A histidine on a loop marks this site on the peptidase M15A C-terminal domain-containing protein from Pseudomonadota. Around it lie short strands, helices and further loops, bearing several lysines and arginines. The binder is a 64-residue minibinder that lays two helices across this surface.

Target sequence: MIDPQITPNFHLKEWKTHDGTGVPWDLIENVTKCAHNLQVLRNEIGKPITIISGFRNLTYNTKIGSKPTSQHVKGTAADIKVRGMSPKDVANAIEDLINDGKMDQGGVGVYSSFTHYDCRGKKARWRG

Starting binder: SLGNMTDAQWVERRAELYDQGMREMVAEIDRLRAAGLPPSPAEIVRMKNEMVERATAQLEREEQ

Co-folded model of the target and the binder:
């Protein structure tokens, strides 16, 4: 499988499920949208973003105890870490960009070690 | 060593450590389930946070 570059800083392979399976054809559009949103964040903060978890196939998602309705199963989500920023600071940057109309509305979750973003279109906010 | 990695090299090394950590975490979850000790969803979140922190600390040591 070709590993297309989606944006200047993000490649399709970064969304691969950790069991080695790639993003299915029918979800590439969703991953592309997520990657474009994260590129806006990258440009704003000027710091590298690492994808901890992107697309999760349903079997893997179930294995890690997540609901089948998870945005990771739909390819719209990424759990991210930014060098030198706390998970809350990353979430605040995302929130500002959403409020400015520069990133798509969606889910933002703050965990102790990472930040979740998804572009589901509906506002959702939580702490993990 | 000092922080001589490019941003791209740093991101790649960090992604490698996270990928390894996630694989190890899933293996542990499988082992616990086989032993009759299935972790709760909250326990899995804690395992993920701890893995991310360990991987982050390892990367910081490698950069120094």
């Amino acid at each position: 499988m070709i590993d297309p570059q989606i944006t200047p800083n993000f490649h399709l392979k970064e969304w691969k499920t950790h069991d080695g399976t790639g993003v299915p054809w029918d979800l590439i559009e969703n991953v592309t949208k997520c990657a474009h949103n994260l590129q806006v964040l990258r440009n704003e903060i000027g710091k590298p973003i690492t994808i901890i978890s992107g697309f999760r196939n349903l079997t893997y998602n179930t294995k890690i105890g997540s609901k089948p309705t998870s945005q990771h199963v739909k390819g719209t989500a990424a759990d991210i870490k930014v060098r030198g920023m706390s998970p809350k600071d990353v979430a605040n940057a995302i929130e500002d960009l959403i409020n400015d109309g520069k990133m798509d509305q969606g889910g933002v979750g703050v965990y102790s070690s990472f930040t979740h973003y998804d572009c589901r279109g509906k506002k959702a906010r939580w702490r993990g | 060593s000092l922080g001589n990695m490019t941003d791209a090299q740093w991101v790649e090394r960090r992604a490698e450590l996270y990928d390894q950590g996630m694989r190890e975490m899933v293996a542990e979850i499988d082992r616990l389930r086989a032993a009759g000790l299935p972790p709760s969803p909250a326990e899995i979140v804690r395992m993920k946070n701890e893995m991310v922190e360990r991987a982050t600390a390892q990367l910081e040591r490698e950069e120094q």

Every structure and every effect on binding described here comes from computation, with no experiment behind it. Each step edits the best design so far and is compared with it. Edited residues always belong to the binder, and the partners they touch to the target.

Q: Tyr18, in the first helix, rests on the target's Thr50 and Ile52. In the second helix, Val52 touches Ile52, Lys81 and Ser113, and Glu53 hydrogen-bonds to Ser113. How would Tyr18Leu + Val52Met + Glu53Lys change engagement with the target?

A: Predicted engagement weakens sharply, and no reliable bound arrangement emerges. Removing a ring, lengthening a packed side chain and reversing a charge could each contribute.

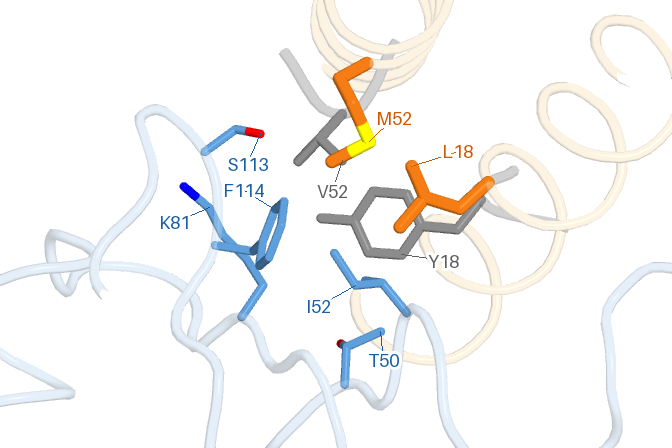
Val52Met and Tyr18Leu near Thr50, Ile52 and Ser113, with old side chains gray, new ones orange and target residues blue. Throughout, dashed lines are the polar contacts of just the one model drawn; the discussion ignores those that don't recur across predictions.

Q: Arg23, in the first helix, hydrogen-bonds to the backbone of the target's loop histidine, His18. Does Arg23Tyr represent an improvement?

A: No, it is a large predicted regression, leaving the binder's placement uncertain. Tyrosine may be unable to reproduce a backbone bond that this design relies on.

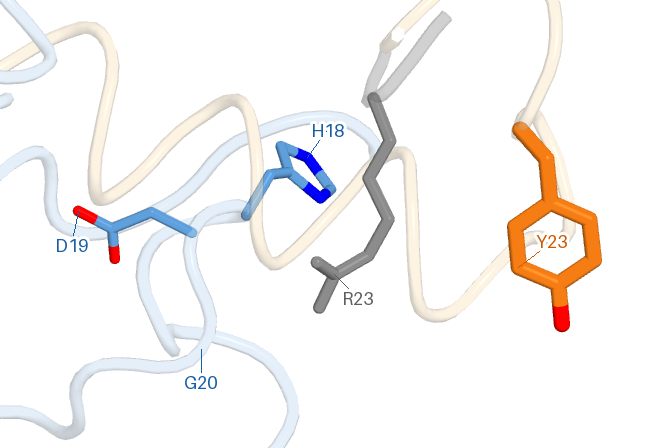
Arg23Tyr, overlaid on the earlier pose, beside the target's His18, Asp19 and Gly20.

Q: Val26, in the first helix, sits against the target's helical Tyr60 and Lys63. Does Val26Trp do anything to binding at all?

A: Yes, predicted binding becomes much weaker, with no dependable pose. The indole is probably too bulky for a space that suits valine.

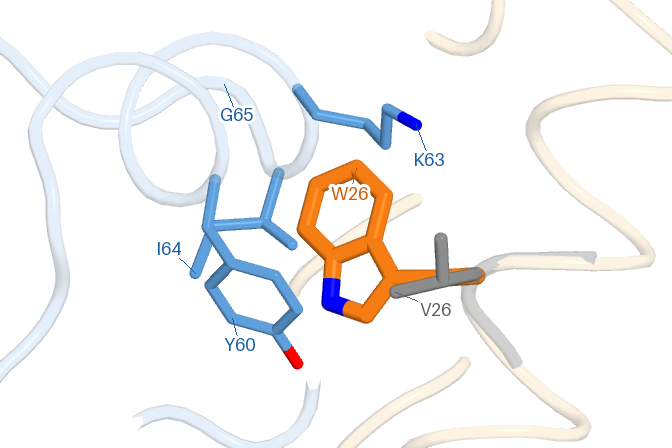
Val26Trp, overlaid on the earlier pose, near the target's Tyr60, Lys63 and Ile64.

Q: Trp10 leans on the target's Arg83, Ile44 on Ile64, and Glu53 bonds to Ser113. What happens when the binder carries Trp10Lys + Ile44Leu + Glu53Leu?

A: Predicted binding deteriorates greatly, and the complex cannot be modelled with confidence. Lysine may repel Arg83, and leucine cannot keep the Ser113 bond, but no edit is isolated.

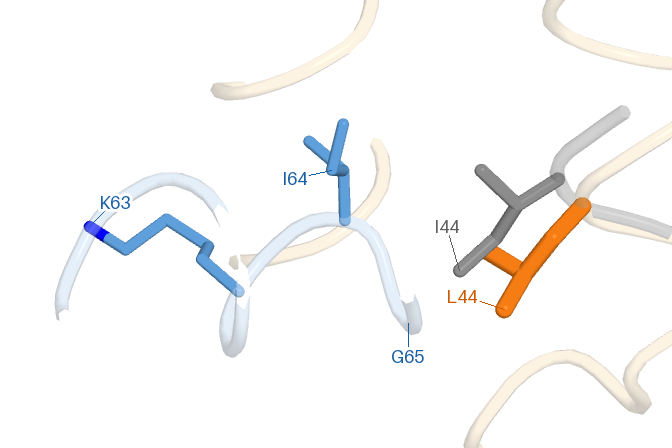
Ile44Leu, overlaid on the earlier pose, near the target's Lys63, Ile64 and Gly65.

Q: Glu63, at the end of the second helix, forms a salt bridge with the target's Arg83. Where does Glu63Arg stand relative to the best design so far?

A: It falls far behind in predicted binding, without a trustworthy pose. An attraction has probably become a repulsion between arginines.

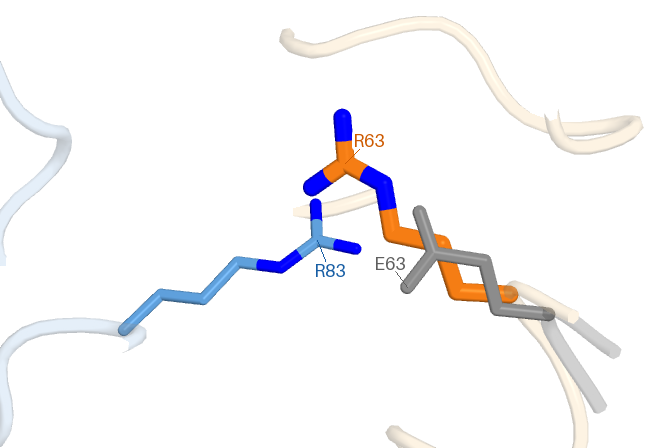
Glu63Arg, overlaid on the earlier pose, beside the target's Arg83.

Q: The same glutamate, paired with Arg83, can instead become lysine. What is the binding consequence of Glu63Lys?

A: Predicted binding is greatly reduced, and placement is again uncertain. Both basic side chains fare alike, which suggests that charge matters more here than shape.

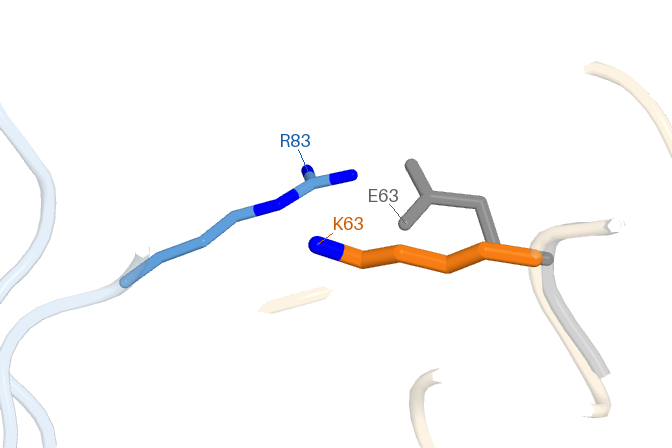
Glu63Lys, overlaid on the earlier pose, beside the target's Arg83.

Q: Val52 nestles among the target's Ile52, Lys81 and Ser113. How would Val52Met alone change engagement?

A: It weakens predicted engagement. Methionine keeps Ile52 and Ser113 but trades Lys81 for Phe114. Elsewhere, the binder's Tyr18 leaves Thr50, Val45 leaves Tyr111, and Asn49 loses a backbone bond to Ser113. The longer side chain seems to unsettle its neighbours.

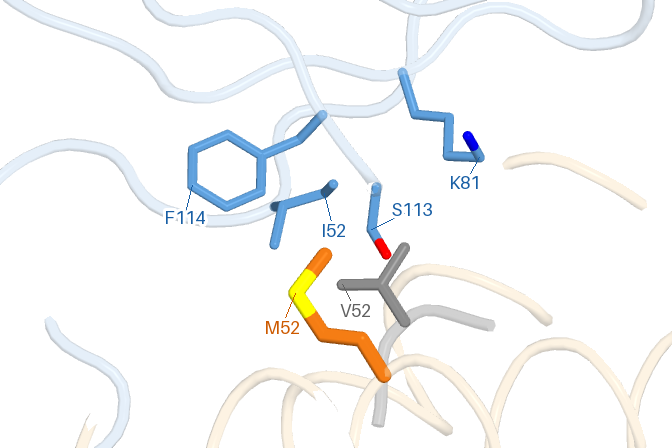
Val52Met among the target's Ile52, Lys81, Ser113 and Phe114.

Q: Val11 touches the target's Pro48, Asp30 pairs with Lys63, and Asn49, in the second helix, hydrogen-bonds to the loop residues Ser112 and Ser113. Is Val11Met + Asp30Asn + Asn49Phe an improvement?

A: No, the predicted regression is large, and no convincing pose remains. Phenylalanine cannot replace the amide's hydrogen bonds, a plausible cause, although the lost charge and longer methionine may also matter.

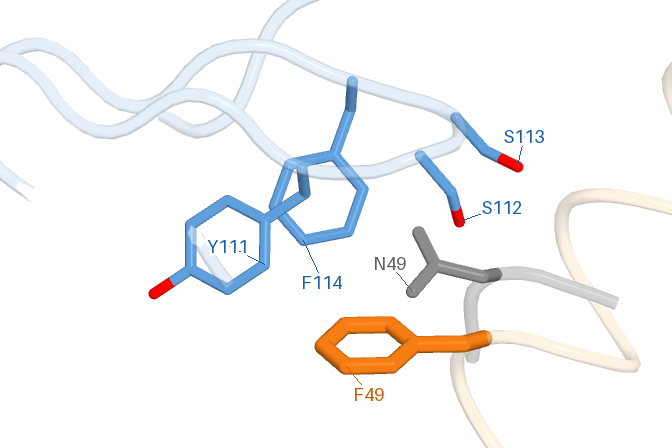
Asn49Phe beside the target's loop from Tyr111 to Phe114.

Q: Met22, midway along the first helix, lies against the target's His18. Does Met22Phe do anything to binding?

A: Yes, it strengthens predicted binding and is carried forward. Phenylalanine touches both His18 and Ile52, so its rigid ring probably fills the space between loop and strand better. Other contacts shift: the binder's Glu12 pairs with Lys13, Val11 moves from Pro48 to Glu14, and Asn49 adds a bond to Ser113, while Trp10 releases Arg83 and Asp30 releases Lys63.

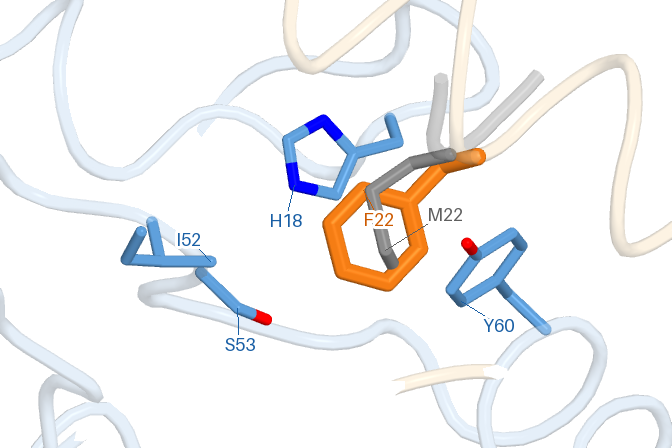
Met22Phe among the target's His18, Ile52, Ser53 and Tyr60.

Q: Arg33, late in the first helix, hydrogen-bonds to the backbone of the target's Lys63. What happens to binding with Arg33Ala?

A: Predicted binding deteriorates markedly. Alanine makes no lasting contact, and Asn49 loses its bond to the Ser113 backbone, although Asp30 regains its salt bridge. Arginine's long reach likely secures this end of the helix.

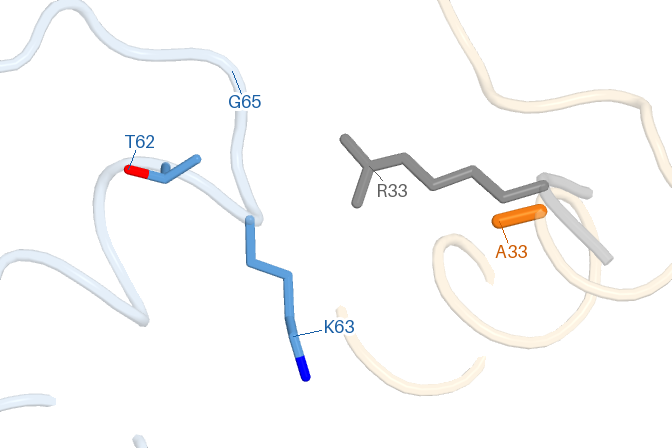
Arg33Ala near the target's Thr62, Lys63 and Gly65.

Q: Trp10 now has no stable partner, Arg14 rests on the target's Thr50, and Val45 on Tyr111. Where does Trp10Leu + Arg14Met + Val45Glu stand against the best design so far?

A: It is about level in predicted binding and is not kept. Leucine grazes Arg83, methionine touches Thr50 and Arg83, and glutamate stays on Tyr111. Gains and losses elsewhere may offset one another.

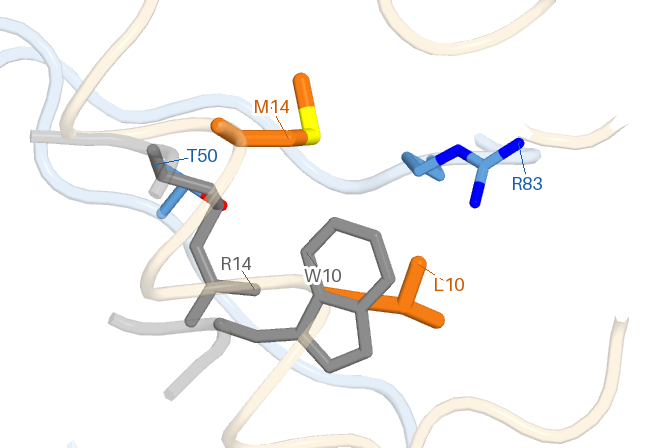
Arg14Met and Trp10Leu near the target's Thr50 and Arg83.

Q: Arg14 and Val45 still touch the target's Thr50 and Tyr111, while Glu43, in the second helix, has no steady partner. What is the consequence of Arg14Met + Glu43Arg + Val45Glu?

A: Predicted binding is greatly enhanced, and all three edits are carried forward. Methionine keeps Thr50, glutamate keeps Tyr111, and Arg43 makes no lasting contact. The binder's front end settles differently: the Met5 backbone bonds to Arg83, and Asp7 meets Arg42 and Pro48, while the Glu12 salt bridge disappears.

Removing arginine near the target's Lys81 and Arg83 may ease repulsion. Yet the previous step shares two of these edits, so the difference lies in keeping Trp10, adding Arg43, or both.

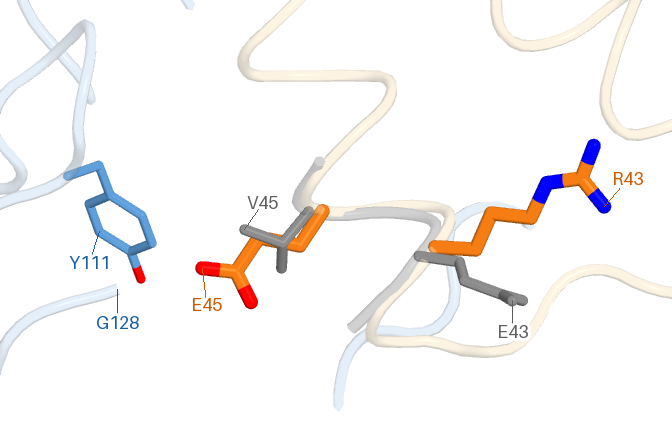
Val45Glu and Glu43Arg, with the target's Tyr111 and Gly128.

Q: Val11 is back on the target's Pro48, Ala15 brushes Thr50, and Glu45 lies on Tyr111. How would Val11Thr + Ala15Glu + Glu45Phe change engagement?

A: It weakens predicted engagement considerably. Threonine only skims Pro48 and its neighbours, the new glutamate sits against the target's like-charged Glu14, and phenylalanine touches Tyr111 and Gly128. Asn49 also loses its Ser112 bond. Acid meeting acid is a likely liability, though the edits are not separated.

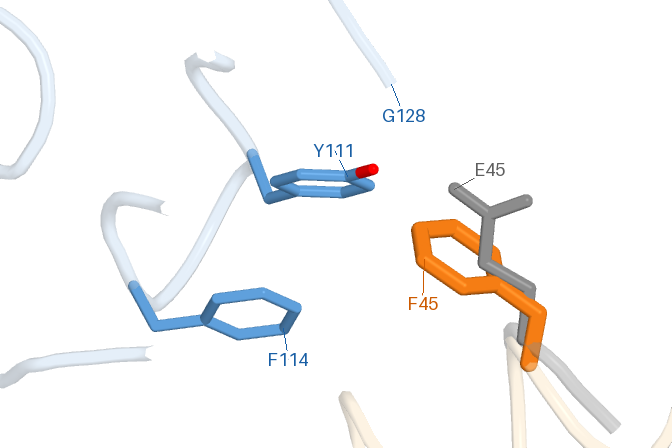
Glu45Phe near the target's Tyr111, Phe114 and Gly128.

Q: The binder's Tyr18 spans the target's strand residues Thr50, Ile52 and Lys81. Is Tyr18Phe an improvement?

A: No, it is a predicted regression. Phenylalanine touches the same residues, so the contacts do not explain the loss. The hydroxyl may suit this partly polar surface.

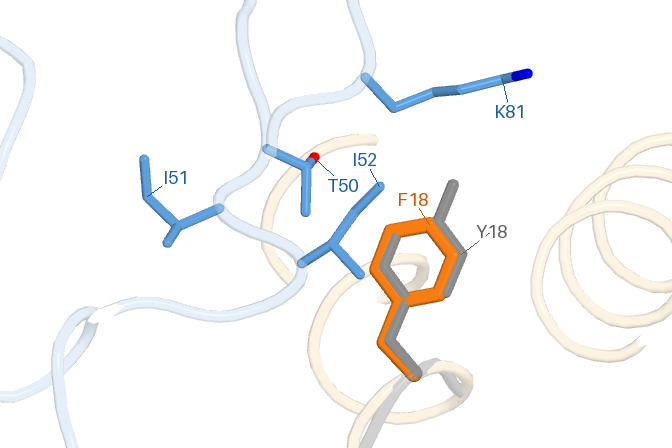
Tyr18Phe against the target's Thr50, Ile52 and Lys81.

Q: Met5, in the opening loop, bonds through its backbone to the target's Arg83. Phe22 touches His18 and Ile52, and Glu45 touches Tyr111. Does Met5Gln + Phe22His + Glu45Ser do anything to binding?

A: Not really: the prediction is about neutral, and the edits are not kept. Glutamine and serine have no steady partners. Histidine gives up Ile52 but hydrogen-bonds to the target's His18 while still resting on it, and Asn49 gains a bond to the Ser112 backbone. These polar gains may balance the losses.

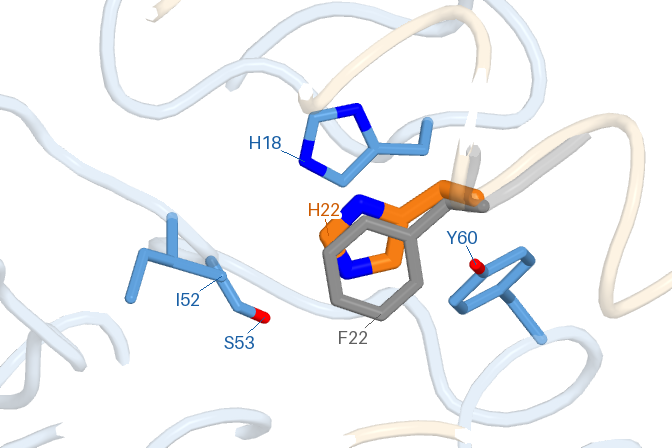
Phe22His among the target's His18, Ile52, Ser53 and Tyr60.

Q: Arg23 now only brushes the target's His18, Asp19 and Gly20. What happens with Arg23Tyr in this setting?

A: Predicted binding stays about level, and arginine is retained. Tyrosine finds no lasting partner, and the binder's Asp19 stops packing against His18. The same edit is costly in the starting design, perhaps because arginine there makes a backbone bond that the present design does without.

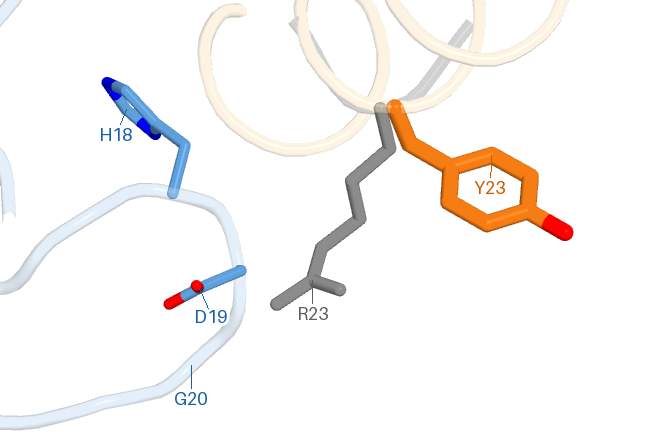
Arg23Tyr beside the target's His18, Asp19 and Gly20.

Q: Met5 bonds to the target's Arg83, Asp7 pairs with Arg42 and Arg83 while touching Pro48, and Arg33 holds the Lys63 backbone. Where does Met5Leu + Asp7Arg + Arg33Gln stand?

A: It is far behind in predicted binding. Leucine has no stable contact, the new arginine keeps Pro48 but faces the like charge of Arg42, and glutamine barely reaches Lys63. Both the charge reversal and the lost backbone bond are plausible causes, the latter echoing Arg33Ala.

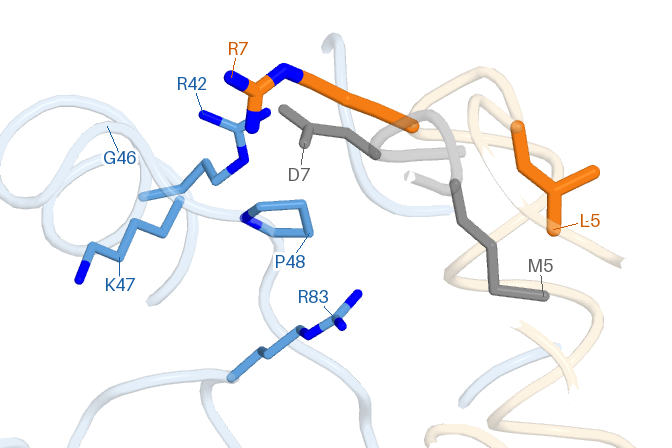
Asp7Arg and Met5Leu near the target's Arg42, Pro48 and Arg83.

Q: Lys48, in the second helix, forms a salt bridge with the target's Asp79 and touches Phe114, close to the positive Arg56. What is the consequence of Lys48Arg?

A: Predicted binding is reduced. Arginine loses Asp79 and Phe114 but remains near Arg56, and neighbouring Asn49 loses hydrogen bonds to Ser112 and Ser113. The broad guanidinium probably fits poorly where lysine's small tip reaches the acid.

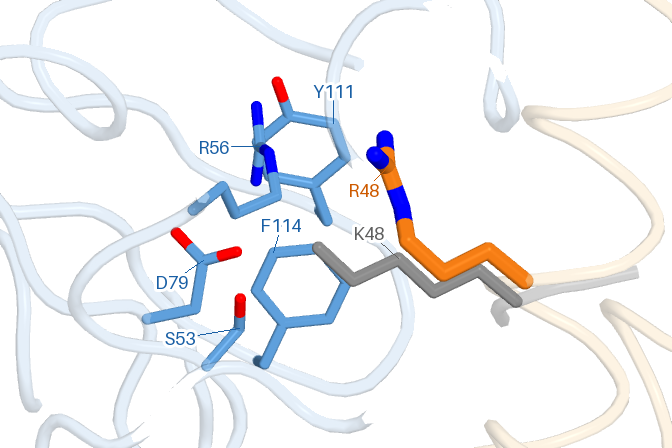
Lys48Arg among the target's Arg56, Asp79 and Phe114.

The best design overall carries Arg14Met + Met22Phe + Glu43Arg + Val45Glu. It is predicted to bind far better than the start, with a confidently modelled interface.

Final binder: SLGNMTDAQWVERMAELYDQGFREMVAEIDRLRAAGLPPSPARIERMKNEMVERATAQLEREEQ

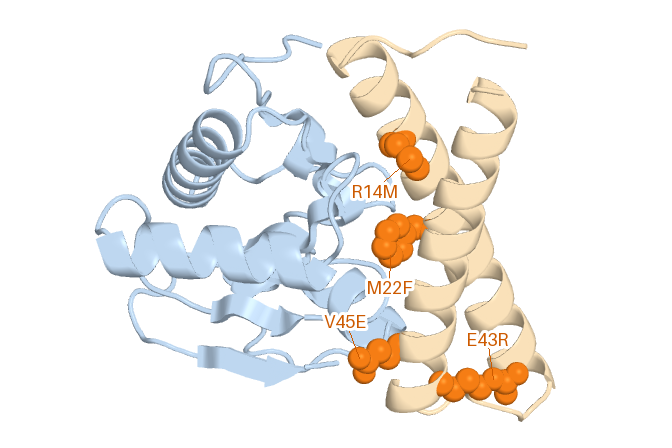
The final complex, with the target pale blue, the binder pale orange and side chains that differ from the start as orange spheres.

Across the target's strands and histidine loop, the predictions favor rings: tyrosine at binder position 18 over Thr50, Ile52 and Lys81, and phenylalanine at 22 between His18 and Ile52, where histidine is tolerated alongside other edits. Beside these, they favor compact valines at 26 and 52.

They also favor well-placed polar groups: Arg33 for the target's Lys63 backbone, Lys48 for Asp79, and acids at 7 and 63 facing Arg42 and Arg83. Asn49 bonds to Ser112 and Ser113, though its value and that of Asp7 are inferred from combined edits. Met14, Arg43 and Glu45 are supported only as a set, with Trp10 retained, while position 23 depends on its setting.

The predictions argue against positive charges facing the target's arginines, extra bulk at 26 or 52, short side chains at 33, and probably an acid beside the target's Glu14. Even conservative swaps, such as Tyr18Phe and Lys48Arg, carry a predicted cost.